The site on this bacterial surface antigen (D15) domain-containing protein posed a problem of recognizing a β-strand edge. Such an edge offers backbone hydrogen bonds to almost any extended chain, so a specific partner must also suit the surrounding side chains, here a mixture of hydrophobic and charged groups.

Target sequence: MRESPYVNPRGFLVGNTLDVASSALGSDIEFIRGTMRVGYYLPFGPKPLTPGVVEDQPTGTPLQHWFQQSSVAFGARAGIIHSLTDSGSDEATAIPIDERFFNGGATTVRSFAERDLGPHDNHGHPVGGEFFTVFNVEYTFPIFGELQGAVFTDAGNLLPTSEDIGLNDMRYAIGAGLRYKLPVGPIRLDYGVNPDPHEFEDFGAFHFSFGFAF

Starting minibinder, 72 residues: DEIYIIIIKDEDGNISTIKILISDDDGLFIPNIFEITLDDDGSSVRIRLTNDIIYYEDPSEEKKKIIEDFLN

Predicted complex (target, then binder):
């Protein structure tokens, strides 16, 4: 259990997932799907040192103490799906909708409602994609007690086919939120603004969530 | 090294999913999860490999959470 905000995670994370799917029937959809995520977490407060480094009274300004209780976090994620079925026709190579990536929401690009970033069908429903990126930067600072404020920027895309991978059609979020620290994780309230809304995109989105954004 | 194996059966008693977690203890926490899933009629097979490299100042809590999530 963490007992102090200065004991917040400090380090990095690299995660990978690889999926291989095949059907036993002769006319099959086969695919390989890979994802990668990287996180870097940097609290600004001092970490414990040898005895004698700790002062019994503040040695800095109130602003300096405030920043010492702050942190910055960086996140990056990407994923790609490649169809193994070579048919030469569109329908034979289509990835099933339940295997596709989706983007937008409380843990990705916070200016969008869940899954609402990326391609939509003629009825306005998200259809998913075969390649995505997400990038997150968040600065968290104390307000009082267990209540923290946060400011963040998110970026991400969702491309319909893995034949054209890249940072095309990036969508953005700039926002702020509140965190209430609990022993098992924070409660979050976030509002993300879309600074460059495309046609039919909302101005922004609210998210009420449990756990870290990324 | 720690190895956890879960076998999940469907309502008819047939095996539907096998999950295997292998965890190293070399200082960095590197969980490896291998899953094999069959759909209800055995017409398709899905294999998932998850590999994470975790370097935190206190990785014991993250390792514990990953194992708990695997078992649930």
């Amino acid at each position: 259990m963490r007992e102090s905000p200065y004991v917040n995670p400090r380090g990095f994370l690299v995660g990978n997932t690889l999926d291989v799917a095949s059907s036993a029937l002769g006319s099959d959809i086969e695919f390989i799907r890979g994802t990668m995520r990287v996180g870097y977490y940097l609290p600004f407060g001092p970490k414990p040192l040898t005895p004698g480094v700790v002062e019994d009274q503040p040695t800095g300004t109130p602003l300096q103490h405030w920043f010492q209780q702050s942190s910055v976090a960086f996140g990056a994620r990407a994923g790609i799906i490649h169809s193994l079925t070579d048919s030469g026709s569109d329908e034979a190579t289509a990835i099933p909708i339940d295997e596709r990536f989706f983007n937008g929401g409380a843990t990705t690009v916070r200016s969008f409602a869940e899954r609402d970033l990326g391609p939509h069908d003629n009825h306005g429903h998200p259809v998913g994609g075969e390649f995505f990126t997400v990038f997150n930067v968040e600065y968290t600072f104390p307000i009082f007690g267990e209540l923290q404020g946060a400011v963040f920027t998110d970026a991400g895309n969702l491309l319909p086919t893995s034949e054209d991978i890249g940072l095309n059609d990036m969508r953005y979020a700039i926002g702020a939120g509140l965190r209430y620290k609990l022993p098992v994780g924070p409660i979050r309230l976030d509002y993300g603004v879309n600074p460059d809304p495309h046609e039919f995109e909302d101005f922004g989105a609210f998210h009420f969530s449990f756990g870290f954004a990324f | 090294d720690e190895i956890y194996i879960i076998i999940i059966k469907d309502e008819d008693g047939n095996i539907s999913t096998i999950k295997i977690l292998i965890s190293d203890d070399d200082g960095l926490f590197i969980p490896n999860i291998f899953e094999i899933t069959l759909d209800d009629d055995g017409s398709s097979v899905r294999i998932r490999l998850t590999n994470d490299i975790i370097y935190y100042e206190d990785p014991s809590e993250e390792k514990k959470k990953i194992i708990e999530d695997f078992l649930n």

All structures and outcomes described here came from computation, and none was measured experimentally. In the starting model, the binder's fourth strand and its flanking loop residues, from S43 to E57, paired with the target backbone between R10 and A24. Each round applied two edits to the current lead, the best design up to that point. Below, target residues are identified as such, and all others belong to the binder.

## Round 1: D52E/S60D

D52E/S60D scored far below the starting design. D52, on the pairing strand, had rested against target G15 and formed a salt bridge with target R37, whereas S60, in the helix, had no persistent contact. The variant could not be placed reliably on the target, so the cause remained unclear.

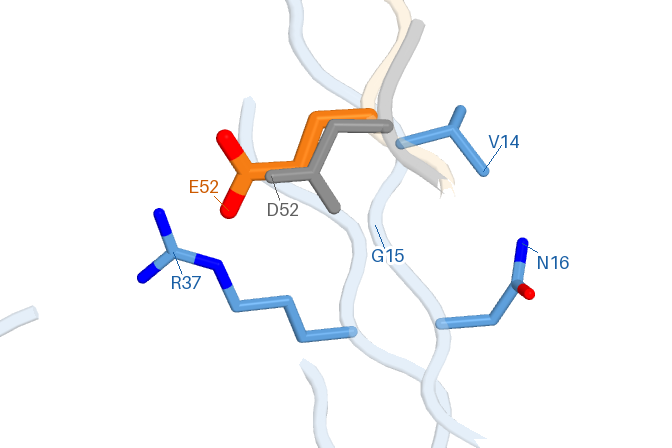
D52E beside target G15 and R37, with the old side chain in gray, the new one in orange and target residues in blue. Here and below, any dashes link polar atoms that lie close in one sampled model; the text counts only contacts that most of the models share.

## Round 2: P31K/D52E

P31K/D52E ranked better than the starting design and became the current lead. On the third strand, K31 formed a salt bridge with target E3, where proline had made no lasting contact. E52 kept the bridge to target R37 but left target G15 and approached target E3, a repulsion the lysine may have offset. K65 also gained packing against target Y6.

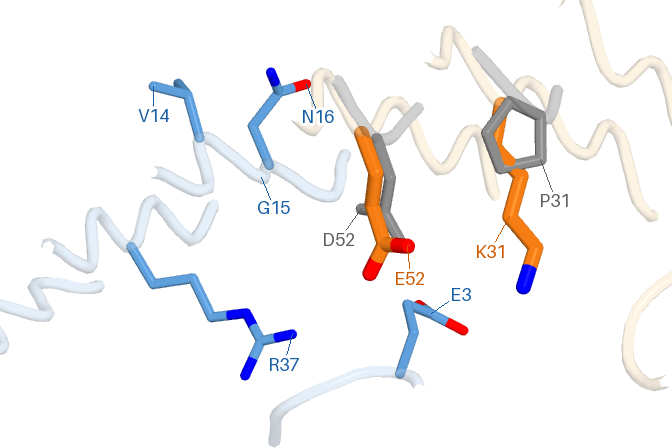
P31K and D52E with target E3, G15 and R37.

## Round 3: N51F/E62D

The predicted effect of N51F/E62D was strongly negative. N51 had bonded to target N16 through both backbone and side chain, but phenylalanine only grazed it. The shorter D62 lost the helix contact that E62 had made with target V7, and the K31 salt bridge disappeared. Broken pairing in mid-strand was a plausible cause, although neither edit was tested alone.

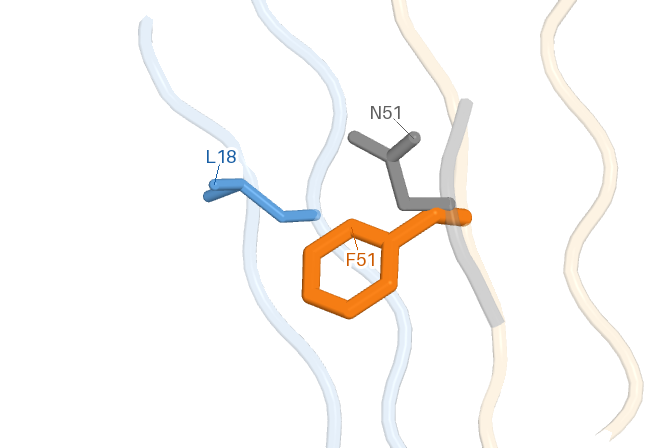
N51F near target L18, with the old binder superimposed on the new pose.

## Round 4: D1S/Y56S

D1S/Y56S scored above the current lead and replaced it. Position 1 made no persistent contact in either form. At the end of the pairing strand, serine lay against target P9 as tyrosine had, while E52 gained packing on target L13. Salt bridges from K31 to target E3 and from E57 to target R10 were lost, so the contacts did not readily explain the gain.

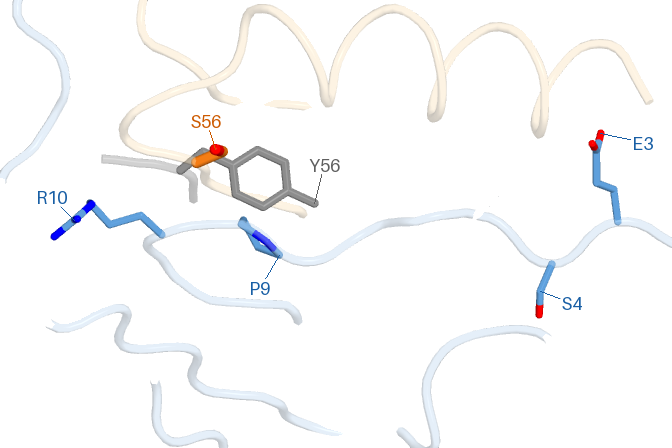
Y56S among target E3, S4, P9 and R10.

## Round 5: R46N/E57N

R46N/E57N ranked far worse, and no dependable pose emerged. R46 had formed a salt bridge with target E99, despite lying near the like charge of target R33. E57 had contacted target R10 and K47. Shortening and neutralizing both side chains may have weakened the two ends of the paired segment at once.

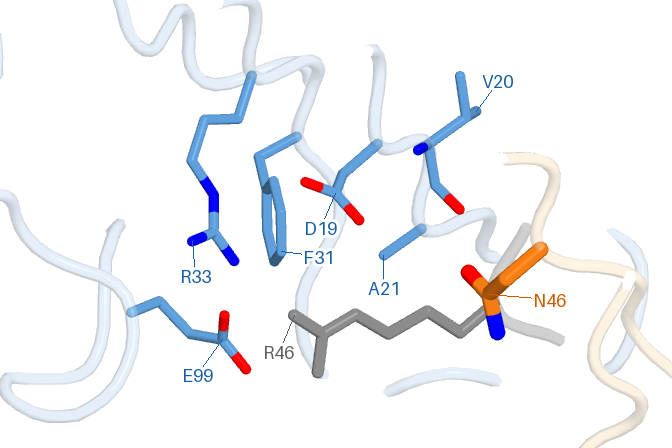
R46N near target D19, R33 and E99, with the variant superimposed on the earlier pose.

## Round 6: R48K/E52W

With R48K/E52W, the design scored far below the current lead. Lysine still touched target D19 but no longer made arginine's salt bridge to it. Tryptophan covered target L13 and G15 at the expense of the bridge to target R37. L49, N51 and I54 also lost contacts, suggesting that the pair disturbed the fit along much of the strand.

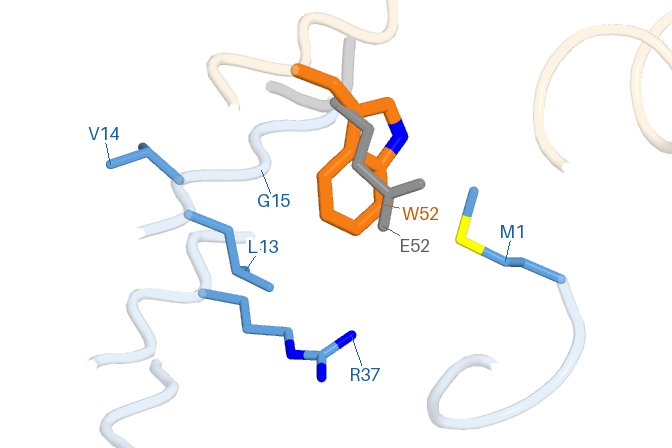
E52W beside target L13, G15 and R37.

## Round 7: G42N/E62I

G42N/E62I had a large negative predicted effect. Position 42, in the loop before the pairing strand, had no regular partner before or after. E62 had brushed target residues Y6 to P9, and isoleucine found no stable contact there. N51 lost its side-chain bond to target N16, and E52 its packing on target L13, so the damage appeared indirect.

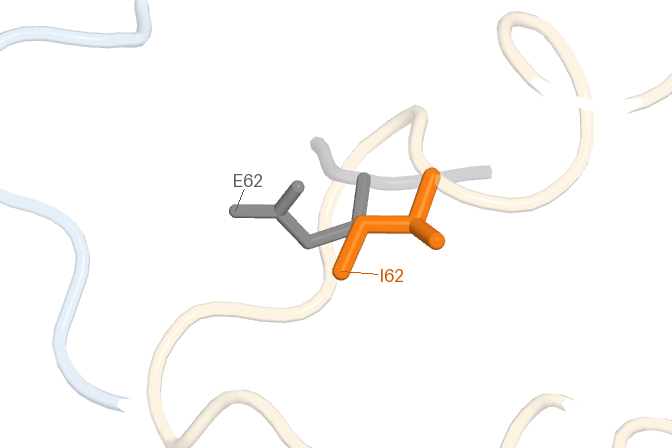
E62I, with the old binder superimposed on the new pose and no target residue near enough to draw.

## Round 8: S56Y/E62K

S56Y/E62K ranked worse than the current lead. The restored tyrosine gave up serine's packing on target P9 and only skimmed target E3 and R10. K62 settled against target Y6, and D58 reached target P51 and G52, while E52 left target L13. The new contacts apparently did not compensate for those lost along the strand.

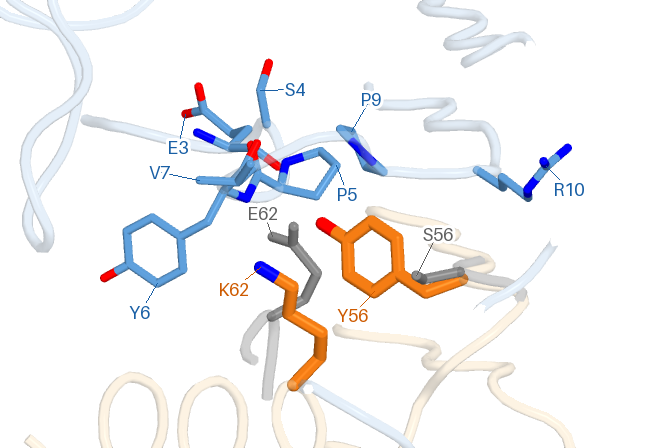
S56Y and E62K with target E3, Y6, P9 and R10.

## Round 9: S44N/N51V

For S44N/N51V, the predicted effect was negative. N44 added only glancing contact with target S22 and S23. Valine preserved the backbone pairing with target N16 but, lacking an amide, could not make the additional hydrogen bond. Packing on target L13 and L18 was also lost. Together with round 3, this suggested a preference for asparagine at position 51.

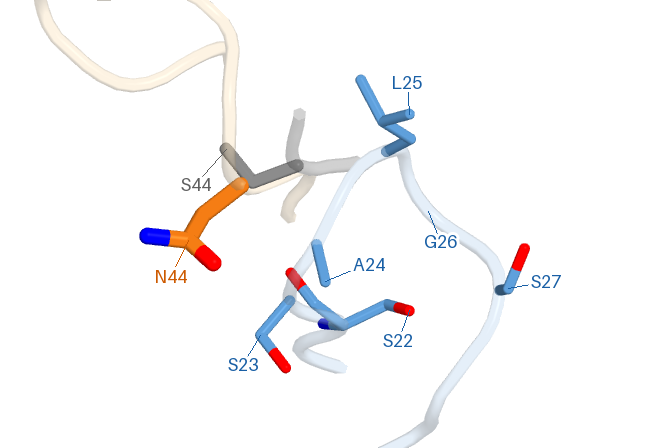
S44N alongside target S22, S23 and A24.

## Round 10: S56F/D69V

S56F/D69V scored far below the current lead. S56 had rested on target P9, and D69, in the helix, had lightly touched target E3 and P5. Both polar side chains became hydrophobic, but the modelled complex was too uncertain to show what either new residue did.

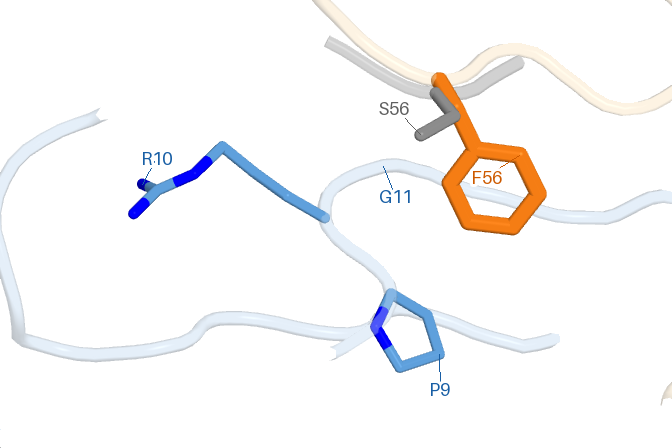
S56F next to target P9, R10 and G11.

## Round 11: S23I/E62I

The predicted effect of S23I/E62I was positive, and this variant succeeded the round 4 design as the current lead. Position 23, on the second strand, stayed out of steady contact. I62 packed against target V7 and P9, nonpolar side chains that glutamate had only brushed, and I54 also reached target P9.

Round 7 had placed E62I in the same background, so the accompanying edit mattered. Position 42 may have needed glycine's backbone freedom, or I23 may have helped through the binder's own fold.

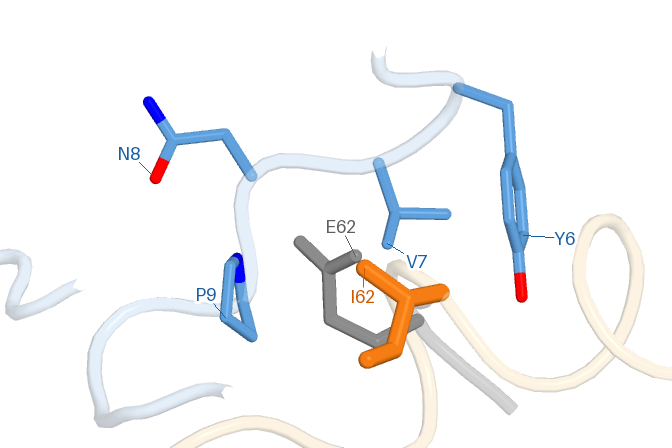
E62I with target Y6, V7, N8 and P9.

## Round 12: I47L/L49I

I47L/L49I ranked worse. Both strand positions kept their backbone hydrogen bonds, but position 47 lost its packing on target L25 and position 49 on target L18. Farther along, I54, S56 and I62 left target P9, while I54 and I66 met target Y6. Because leucine and isoleucine are isomers, the result pointed to side-chain shape more than hydrophobicity.

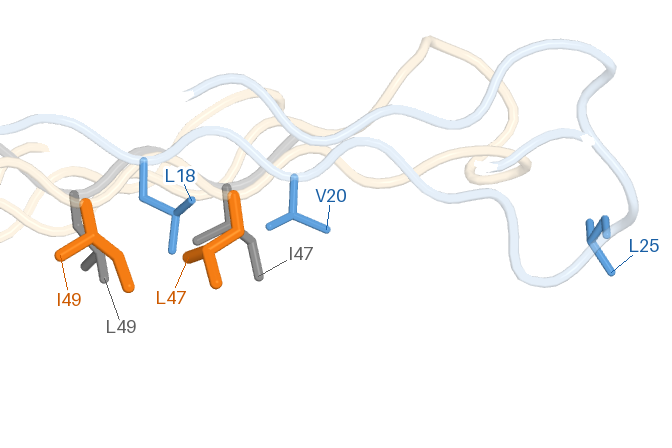
I47L and L49I with target L18, V20 and L25.

## Round 13: E57Y/S60D

E57Y/S60D scored above the current lead, and both edits were carried forward. Y57 retained the backbone bond to target R10 and exchanged glutamate's contact with target K47 for packing on target R10, G11 and Y40. Position 60 still had no lasting contact, making the broad aromatic ring the likelier contributor.

Elsewhere, K31 bonded to target S4, and T50 and E52 engaged target E3. Packing of Y55 on target F12 and of S56 on target P9 was lost.

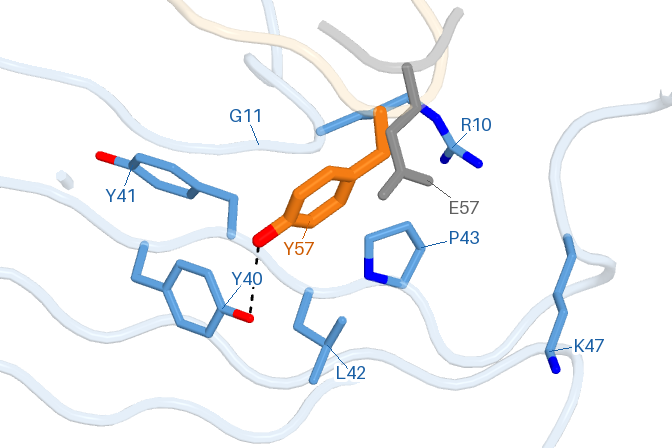
E57Y among target R10, G11, Y40 and K47.

## Round 14: S43V/K65W

S43V/K65W ranked far worse. V43 kept its backbone bond to target A24 and added packing on target L25. K65 had spanned target V7 and V184 while hydrogen bonding to the backbone of target P183, but tryptophan contacted only target Y6 and V7. Losing this link between two target loops, along with contacts at target E3 and S4, probably outweighed the gains.

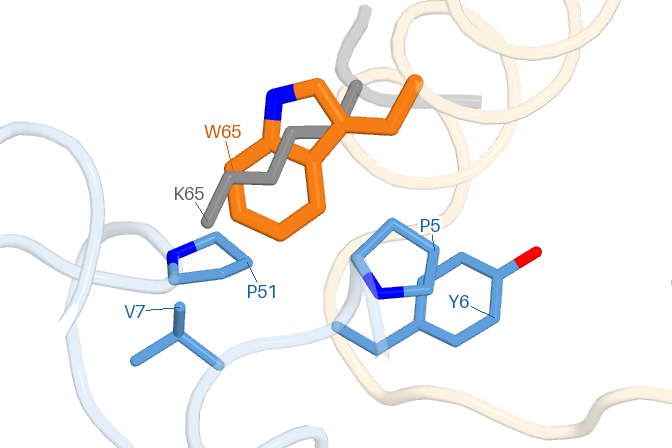
K65W near target Y6 and V7, with the old binder superimposed on the new pose.

## Round 15: T17I/S56A

A strongly negative predicted effect followed T17I/S56A. Position 17, on the second strand, had no consistent partner in either design. In the current lead, S56 hydrogen bonded to the backbone of target P9 and R10, whereas alanine scarcely reached target R10. Contacts at target E3 and S4 also vanished. Alongside the tyrosine and phenylalanine variants, this suggested that position 56 benefited from both small size and a hydroxyl.

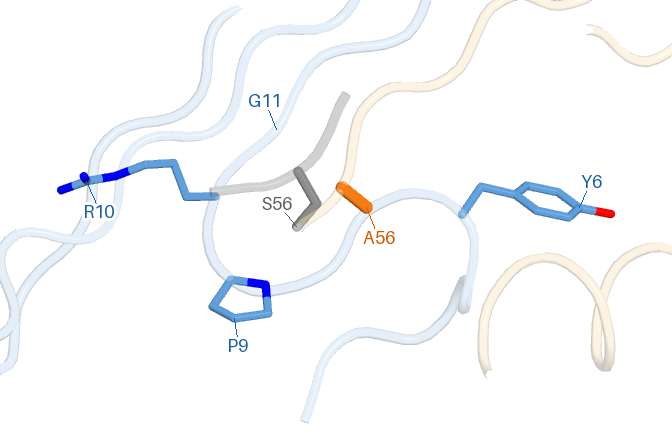
S56A beside target Y6, P9 and R10.

## Round 16: L49R/E61R

L49R/E61R scored far below the current lead. R49 maintained backbone pairing with target L18 but lost leucine's packing against it, consistent with a charged group suiting that nonpolar neighbour poorly. In the helix, R61 lost glutamate's faint contact with target R10, possibly through repulsion. Contacts at target E3 and S4 were again lost.

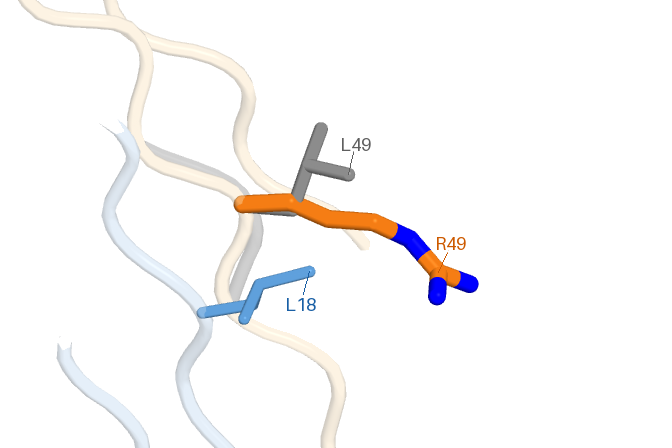
L49R next to target L18.

## Round 17: D58W/I66L

D58W/I66L ranked far worse, leaving the current lead in place. D58, in the loop before the helix, had packed against target R10 and formed a salt bridge with it, and tryptophan did neither. L66 touched target V7 as isoleucine had. The lost charge pair was the more evident explanation, although T50 also lost its packing on target E3 and T17.

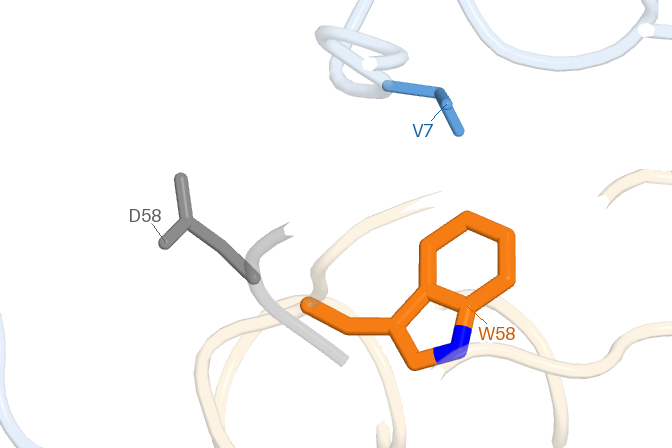
D58W with target V7, the old binder superimposed on the new pose.

## The resulting design

The best design came from round 13 and ranked far better than the start, with a confidently predicted interface. It carried D1S/S23I/P31K/D52E/Y56S/E57Y/S60D/E62I.

Final sequence: SEIYIIIIKDEDGNISTIKILIIDDDGLFIKNIFEITLDDDGSSVRIRLTNEIIYSYDPDEIKKKIIEDFLN

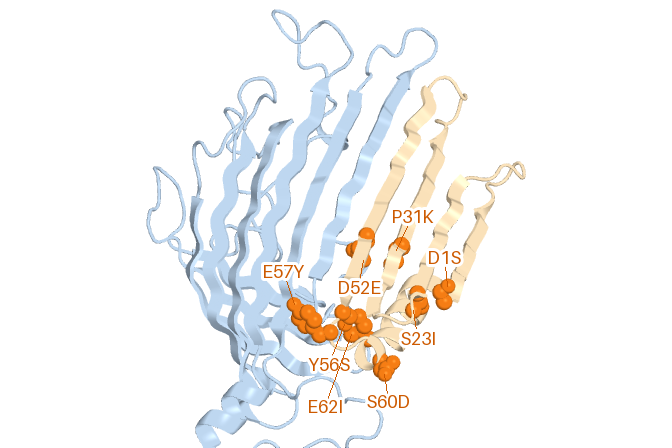
The whole final complex, with the target in pale blue, the binder in pale orange and side chains that differ from the start as orange spheres.

Because edits came in pairs, preferences at single positions remained inferences. The predictions favored unbroken backbone pairing through the odd-numbered binder positions from 43 to 57. Along that segment they favored arginines at 46 and 48 near target D19 and E99, isoleucine at 47, leucine at 49 against target L18, and asparagine at 51 opposite target N16. E52 and I54 covered target L13, while K31, T50 and E52 engaged target E3 and S4.

Around target V7 to G11, the predictions favored a small hydroxyl side chain at 56, an aromatic ring at 57, an acid at 58, nonpolar side chains at 62 and 66, and a lysine at 65 that also reached target P183. They disfavored variants that put bulky aromatics at 51, 52, 56, 58 or 65, altered the branching at 47 and 49, placed a charge at 49, or replaced G42, R46 or R48.